Tuning a minibinder against a Halopelagius output domain

The starting design is a 92-residue helical minibinder that lays its third helix across the target, a halobacterial output domain-containing protein from Halopelagius.

Target: MNSPNENSNYRPSVAVVEHVAEHLDSDPLALKPLSNAIDPDVLDTFAETGSVAPDSELRFSYLGCDVVVFGDGRVQLSQADDAGDSSDRDE

Starting design: SRRRVLFIEALKAIGELKKYFEKEEEKYSEKKAKKIKELIEELEEAAEKEDARRFRHTMIRFNNIFPPPFSEPIESRVEKIAELIKELMELQ

Folding the sequences together gives this model.
């Protein structure tokens, strides 16, 4: 029982797209396909119950965001490029 | 209602997407084609039940997995479905 939401609607692959879209103030359906960055099935399989320890981390880049997916299915955007709002221009 | 009209248009677009994908499914592995067909059926079920959240999430899954580029008939229907979802979200 590692994921807080194991019903049929929760998938880490969808959550990643939603978090990145929110960060970019964009429509999730207007983003480039997640498959360009990582196989969505790999994400969803990684986070399946009993597959890995809940705090295990899978990290990848998607649309300039550093993404972390945990073994329990949680998704976070890393602070690498999110630390400041001016980082896009100061790069 | 406007919401009902959007779901009726969605079901029409999904039906056409299913038809056009069947004509091209040989271009994909058997496993990939089965997955795409399952997602199209999930889109149809969500639209029939007028479940806008499930419809949107299933479309995100479709967009994440389906390899680009589509043939023009399929791409046109995918774009229409995405537009309908955007309008549905604006109604909420």
């Amino acid at each position: 029982m590692n994921s807080p939401n194991e019903n049929s609607n929760y998938r880490p692959s969808v959550a990643v797209v939603e978090h990145v879209a929110e960060h970019l103030d964009s429509d999730p359906l207007a983003l480039k396909p997640l498959s360009n960055a990582i196989d969505p099935d790999v994400l969803d399989t990684f986070a399946e119950t009993g597959s890995v320890a809940p705090d295990s981390e899978l990290r990848f880049s998607y649309l300039g965001c550093d993404v972390v997916v945990f073994g329990d299915g949680r998704v976070q955007l890393s602070q690498a490029d999110d630390a400041g709002d001016s980082s896009d221009r100061d790069e | 209602s406007r919401r009902r009209v959007l779901f009726i248009e969605a079901l029409k677009a999904i039906g056409e997407l299913k038809k056009y994908f069947e004509k091209e499914e040989e271009k994909y592995s058997e496993k990939k084609a089965k997955k795409i067909k399952e997602l199209i059926e999930e889109l149809e079920e969500a639209a029939e039940k007028e479940d806008a959240r499930r419809f949107r999430h299933t479309m995100i899954r479709f967009n994440n997995i389906f390899p680009p580029p589509f043939s023009e008939p399929i791409e046109s229907r995918v774009e229409k479905i995405a537009e309908l979802i955007k309008e549905l979200m604006e109604l909420q």

The binder's Ile60 sits in a hydrophobic patch formed by target Val14, Val17, Pro28 and Leu29, while binder Met59, Ala82 and Ile85 gather around that same leucine. Binder Asn64 hydrogen-bonds to target Ser35, and salt bridges join binder Lys35 and Arg56 to target Asp41 and Glu18, respectively. All structures and binding changes here are predicted and scored by computer, not measured.

Problem: Binder Lys35 pairs with target Asp41, and Lys86 grazes target Asp27. What does K35M+K86L do?

Solution: Predicted binding is far weaker, with no reliable placement of the binder. Methionine cannot form the salt bridge, a plausible cause, though both lysines change together.

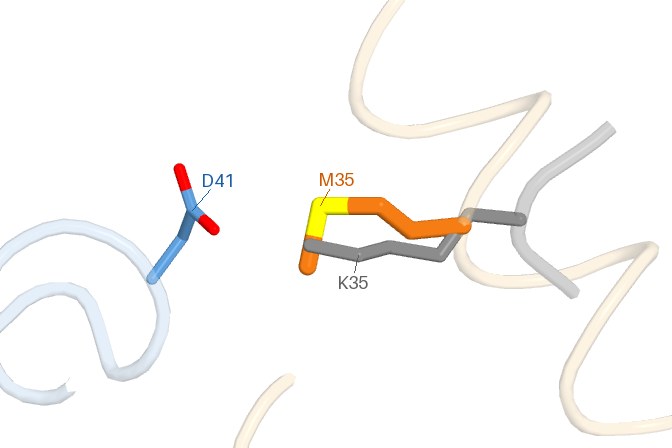
K35M beside target Asp41, with the old side chain gray, the new one orange and the target blue. Dashes in these pictures mark polar contacts in a single prediction; the description keeps to bonds found in a majority of the models.

Problem: Binder Ile60 fills the hydrophobic patch, and Asn64 meets target Leu34, Ser35 and Pro40. How does I60V+N64S fare?

Solution: This mutant is far inferior by the score and finds no dependable pose. Both side chains shrink, probably leaving the central interface underfilled.

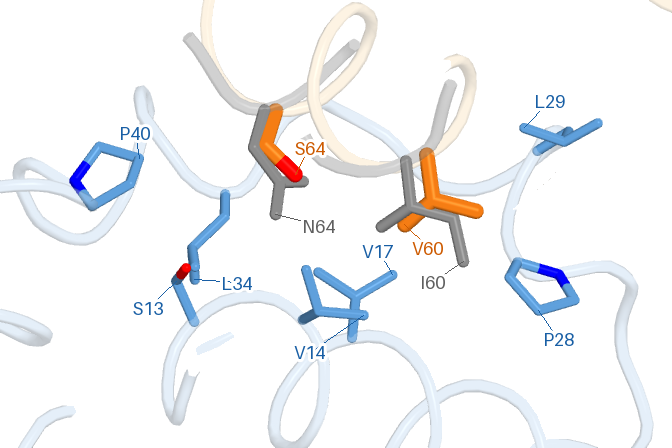
I60V+N64S among target Val14, Val17, Pro28, Leu29, Leu34 and Pro40.

Problem: Binder Arg53 brushes target Asn9, at the edge of the surface that Ile60 anchors. What about R53K+I60L?

Solution: Predicted binding is weaker. Lys53 makes no lasting contact, and Leu60 trades target Val17 for Glu18, although binder His57 gains a hydrogen bond to the target's Asn9 backbone. Leucine's different branching may fit the patch less well.

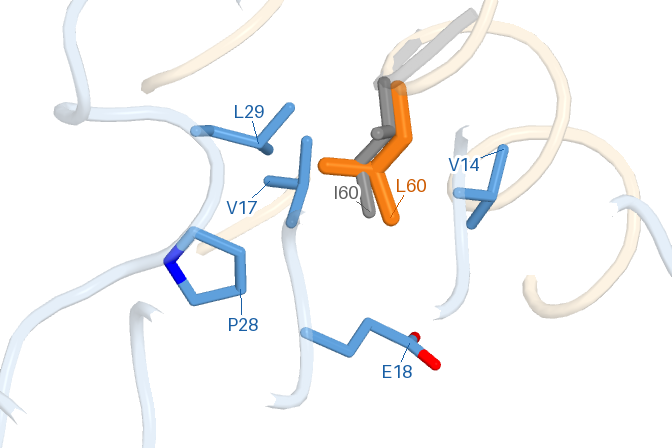
I60L with target Val14, Val17, Glu18, Pro28 and Leu29.

Problem: Binder His57 rests on target Val14 and hydrogen-bonds to Glu18, one turn from the binder's Ile60. What follows from H57Q+I60F?

Solution: The result is far inferior by the score, without a trustworthy pose. Phenylalanine may crowd the patch, and losing histidine could contribute.

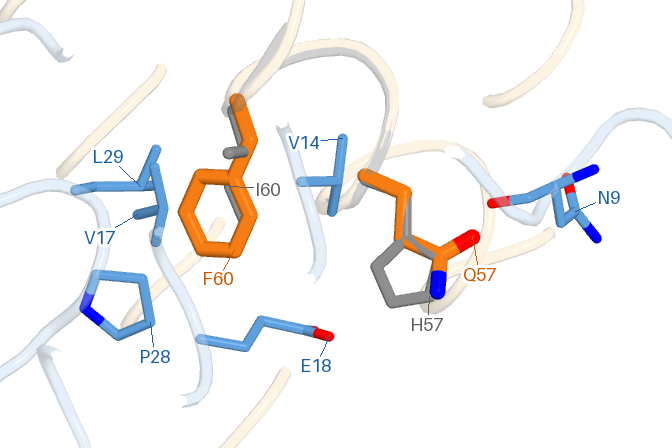
H57Q+I60F laid onto the parent's pose, near target Val14, Val17, Glu18, Pro28 and Leu29.

Problem: Binder Arg53 and Arg54 both skim target Asn9. Does R53E+R54Y matter?

Solution: Predicted binding is about the same, so the parent sequence stays. Neither new residue holds on to the target, suggesting that this edge contributes little.

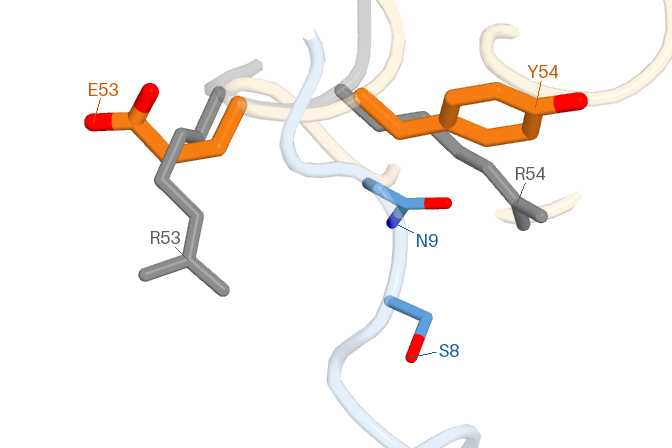
R53E+R54Y near target Ser8 and Asn9.

Problem: Binder Arg54 hardly reaches the target, while Asn64 lies against target Leu34 and Pro40. What happens with R54T+N64Y?

Solution: Modelled binding is much weaker, and the placement becomes uncertain. Since position 54 has already tolerated a replacement, the bulky ring at 64 is the likelier cause.

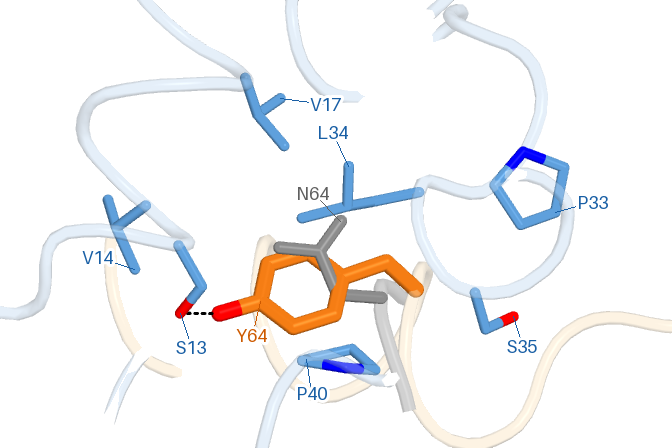
N64Y amid target Val17, Pro33, Leu34, Ser35 and Pro40.

Problem: Binder Ile65, in a loop, touches target Pro40, and Ala82, in the fourth helix, touches target Leu29. How does I65L+A82V compare?

Solution: It is inferior by the score. Both contacts survive and binder Pro67 adds one with target Pro33, so the contacts do not explain the decline.

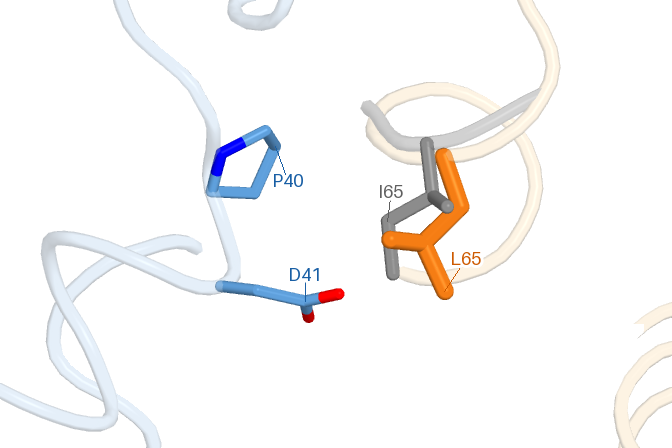
I65L beside target Pro40 and Asp41.

Problem: Binder Lys35 bridges to target Asp41, while Arg61 leans on target Val14 and the similarly charged Arg11. What does K35L+R61I bring?

Solution: Predicted binding is far weaker. Ile61 keeps both neighbors without the charge repulsion, but Leu35 loses touch with the target. The missing salt bridge is again a suspect, though not isolated.

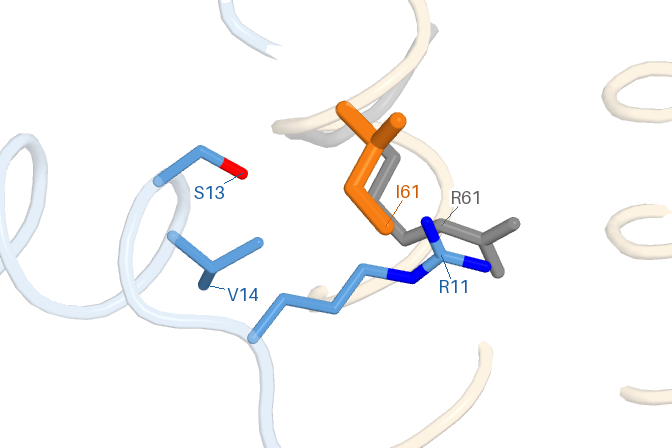
R61I with target Arg11, Ser13 and Val14.

Problem: Binder Ile60 covers the hydrophobic patch, and Asn64 adjoins target Leu34 and Pro40. What comes of I60L+N64H?

Solution: By the score it is far inferior, and no convincing pose emerges. The earlier Leu60 mutant suffers less, suggesting that histidine's ring adds a poor fit at 64.

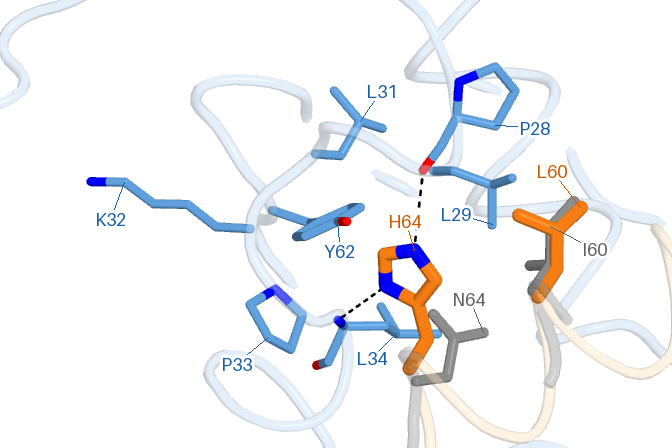
I60L+N64H with target Pro28, Leu29, Pro33 and Leu34.

Problem: Binder Asn64 contacts target Leu34, Ser35 and Pro40, while Lys86 just reaches target Asp27. What is the effect of N64Q+K86R?

Solution: Computed binding is weaker. Arg86 gains a salt bridge to target Asp27 and binder Pro67 meets target Pro33, but Gln64 exchanges target Pro40 for Val17. Binder Ile65 and Ala82 also lose their packing, so the longer amide may shift the binder.

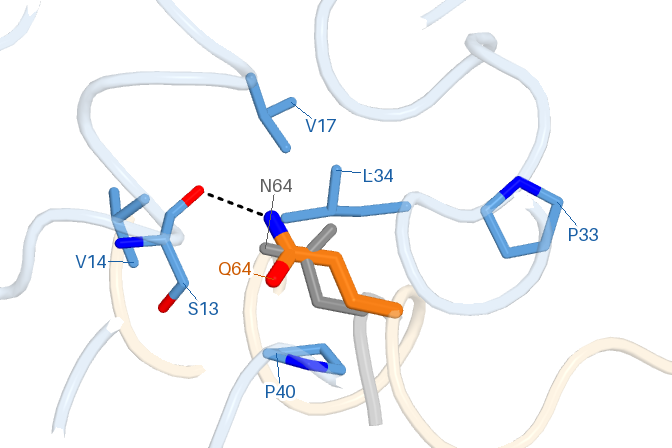
N64Q among target Val17, Pro33, Leu34 and Pro40.

Problem: Binder His57 contacts target Val14 and Glu18, while the loop's Phe66 has no stable target partner. How does H57R+F66K fare?

Solution: Predicted binding is stronger, and this mutant becomes the parent sequence. Arg57 keeps target Val14 and forms a salt bridge with Glu18, Lys66 grazes target Pro33, Ser35 and Asn36, and binder Arg56 settles on target Pro28. Charge pairing may help, but neither replacement can take sole credit.

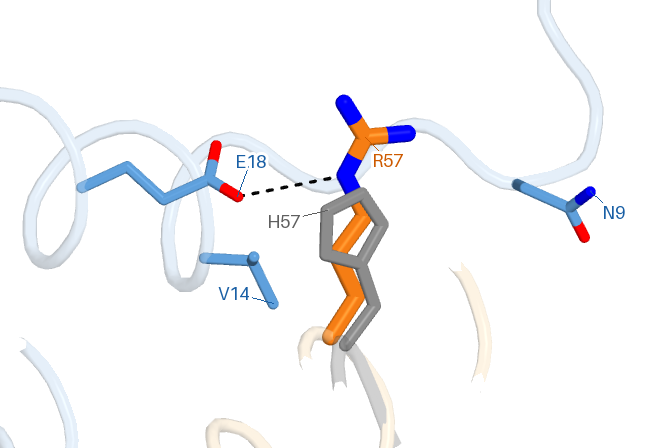
H57R beside target Asn9, Val14 and Glu18.

Problem: Binder Val5, in the first helix, lacks a target contact, and Asn63 brushes target Leu29 and Pro33. What about V5E+N63Q?

Solution: The score is essentially level, and the parent sequence is retained. Gln63 packs against target Leu29 and hydrogen-bonds to its backbone, showing that added contacts need not improve a prediction.

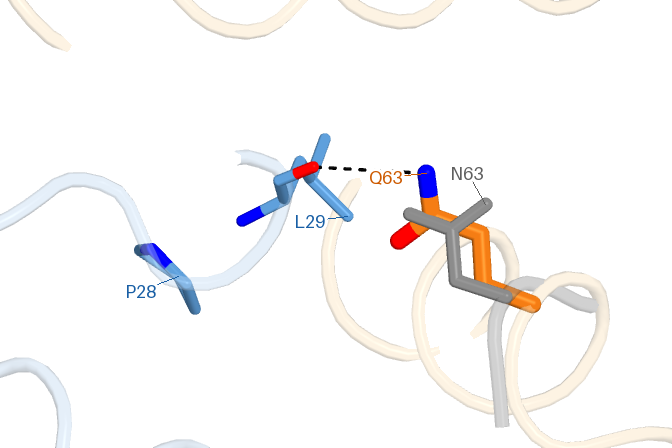
N63Q beside target Pro28 and Leu29.

Problem: Binder Ile60 occupies the patch, and Lys66 lightly meets target Pro33, Ser35 and Asn36. What does I60M+K66Y do?

Solution: Predicted binding is much weaker, with no settled pose. Flexible methionine may not reproduce isoleucine's compact fit, though tyrosine could share the blame.

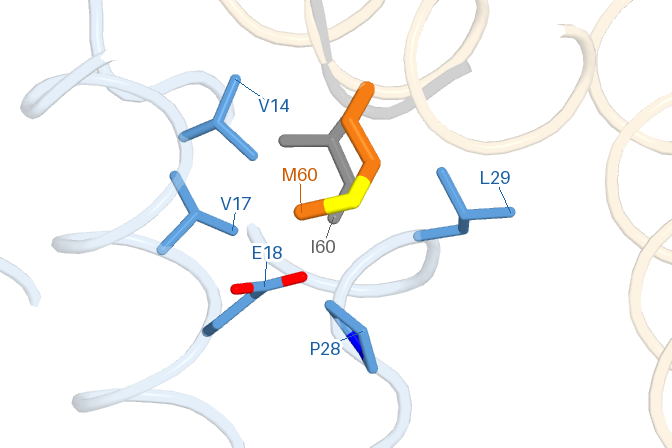
I60M with target Val14, Val17, Glu18, Pro28 and Leu29.

Problem: Binder Arg61 lies along target Arg11 and Val14, and Lys66 skims target Ser35. How does R61N+K66E compare?

Solution: It is far inferior by the score. Glu66 makes a backbone hydrogen bond with target Ser35, but Asn61 scarcely reaches its two neighbors. Lost packing may outweigh relief from repulsion, and added negative charge may suit this acidic target poorly.

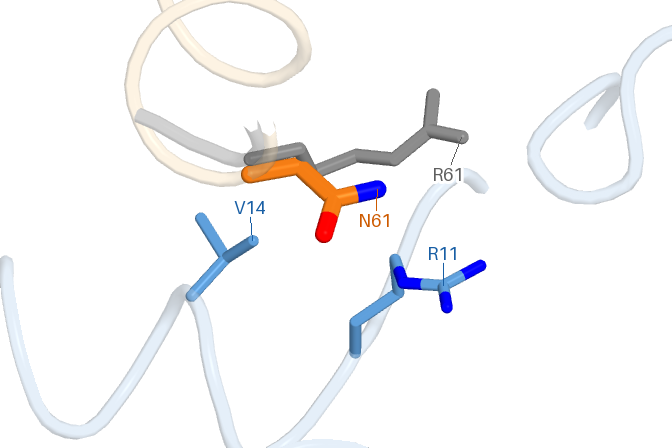
R61N near target Arg11 and Val14.

Problem: Binder Arg57 pairs with target Glu18 and shares target Val14 with Ile60. What happens with R57W+I60L?

Solution: Modelled binding is far weaker. Trp57 lies against target Asn9, Arg11 and Val14, and hydrogen bonds form from binder Trp57 and Asn64 to the target backbone. However, the salt bridge disappears, Leu60 again misses target Val17, and binder Arg56 leaves target Pro28, losses that probably outweigh the gains.

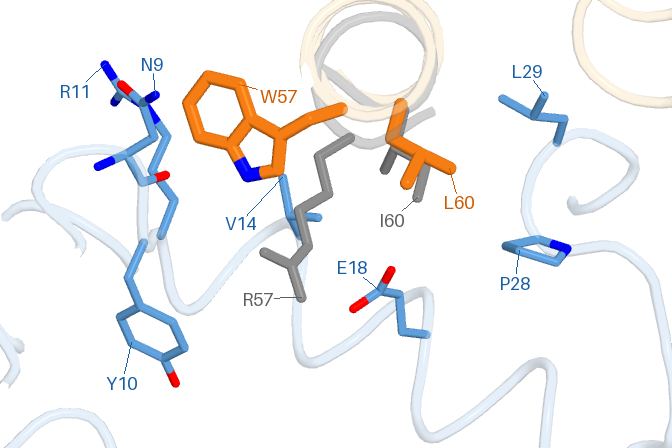
R57W+I60L among target Asn9, Arg11, Val14, Glu18, Pro28 and Leu29.

Problem: In this parent sequence, Ile65 only grazes target Ser35, while Ala82 touches target Leu29. What does I65V+A82P change?

Solution: Predicted binding holds about steady, and neither replacement is kept. Both positions retain their contacts, perhaps explaining the tolerance, although binder Arg56 and Arg57 lose their packing with target Pro28 and Val14.

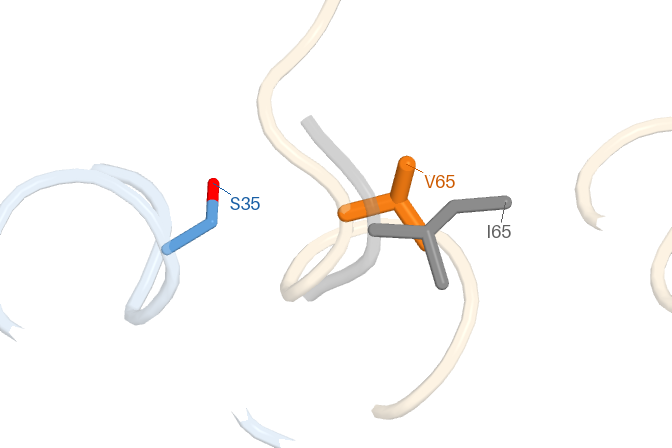
I65V near target Ser35.

Problem: Binder Arg61 touches target Arg11 and Val14, and Asn64 meets target Leu34, Ser35 and Pro40. What follows from R61K+N64D?

Solution: The mutant is far inferior by the score. Lys61 stops packing against target Arg11 but stays near its charge, while Asp64 keeps its packing and loses the hydrogen bond to target Ser35. Placing a carboxylate against nonpolar residues is probably costly.

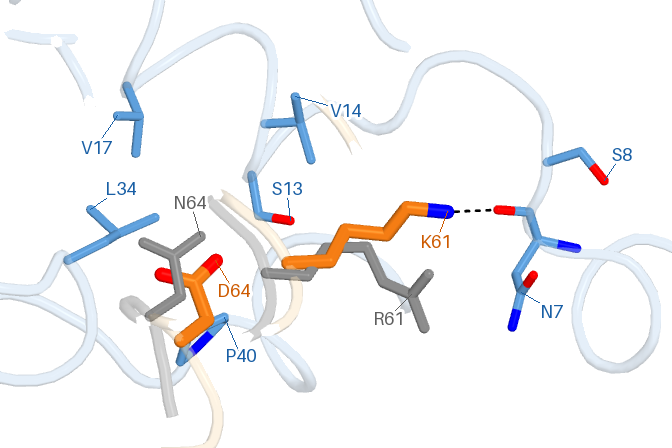
R61K+N64D with target Ser13, Val14, Val17, Leu34 and Pro40.

Problem: Binder Glu75 and Val78, in the fourth helix, make no persistent target contact. How does E75K+V78A fare?

Solution: It is superior by the score, and both replacements are kept. Neither new residue engages the target, although binder Arg56 gains target Leu29 and binder Asn64 loses its hydrogen bond to target Ser35. The contacts offer no clear explanation; a more positive charge or altered helix packing might contribute.

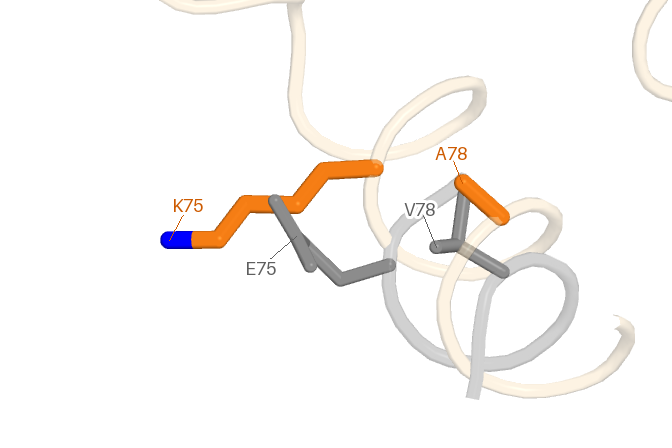
E75K+V78A, with no target residue close enough to be drawn.

The best design therefore carries H57R+F66K+E75K+V78A. Its interface is confidently modelled, and its predicted binding is far stronger than the starting design's.

Final design: SRRRVLFIEALKAIGELKKYFEKEEEKYSEKKAKKIKELIEELEEAAEKEDARRFRRTMIRFNNIKPPPFSEPIKSRAEKIAELIKELMELQ

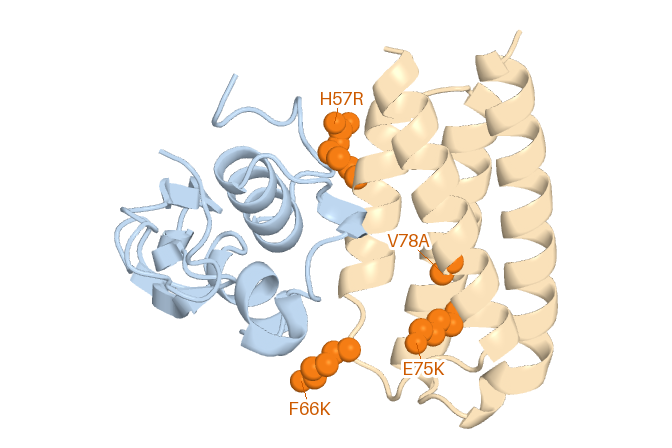
The final complex, with the target pale blue, the binder pale orange and side chains that differ from the start as orange spheres.

For this target, the predictions favor a closely fitted center: isoleucine at binder position 60 against target Val14, Val17, Pro28 and Leu29, and a small, neutral asparagine at 64 against target Leu34 and Pro40. Every mutant altering either is inferior by the score. Nonpolar binder Met59, Ala82 and Ile85 complete the cover over target Leu29.

Around that center, they favor long, positive side chains: binder Lys35 opposite target Asp41, Arg56 on target Pro28 and Leu29, Arg57 and Arg61 on target Val14, and Lys66 by target Ser35. The salt bridges to target Glu18 are not evident in the final model, so the arginines' packing may matter as much as their charge. Avoid resizing or rebranching the central pair, putting an acid at 64, or giving up Lys35 or Arg61. Because the replacements all come in pairs, these preferences for single positions remain inferences.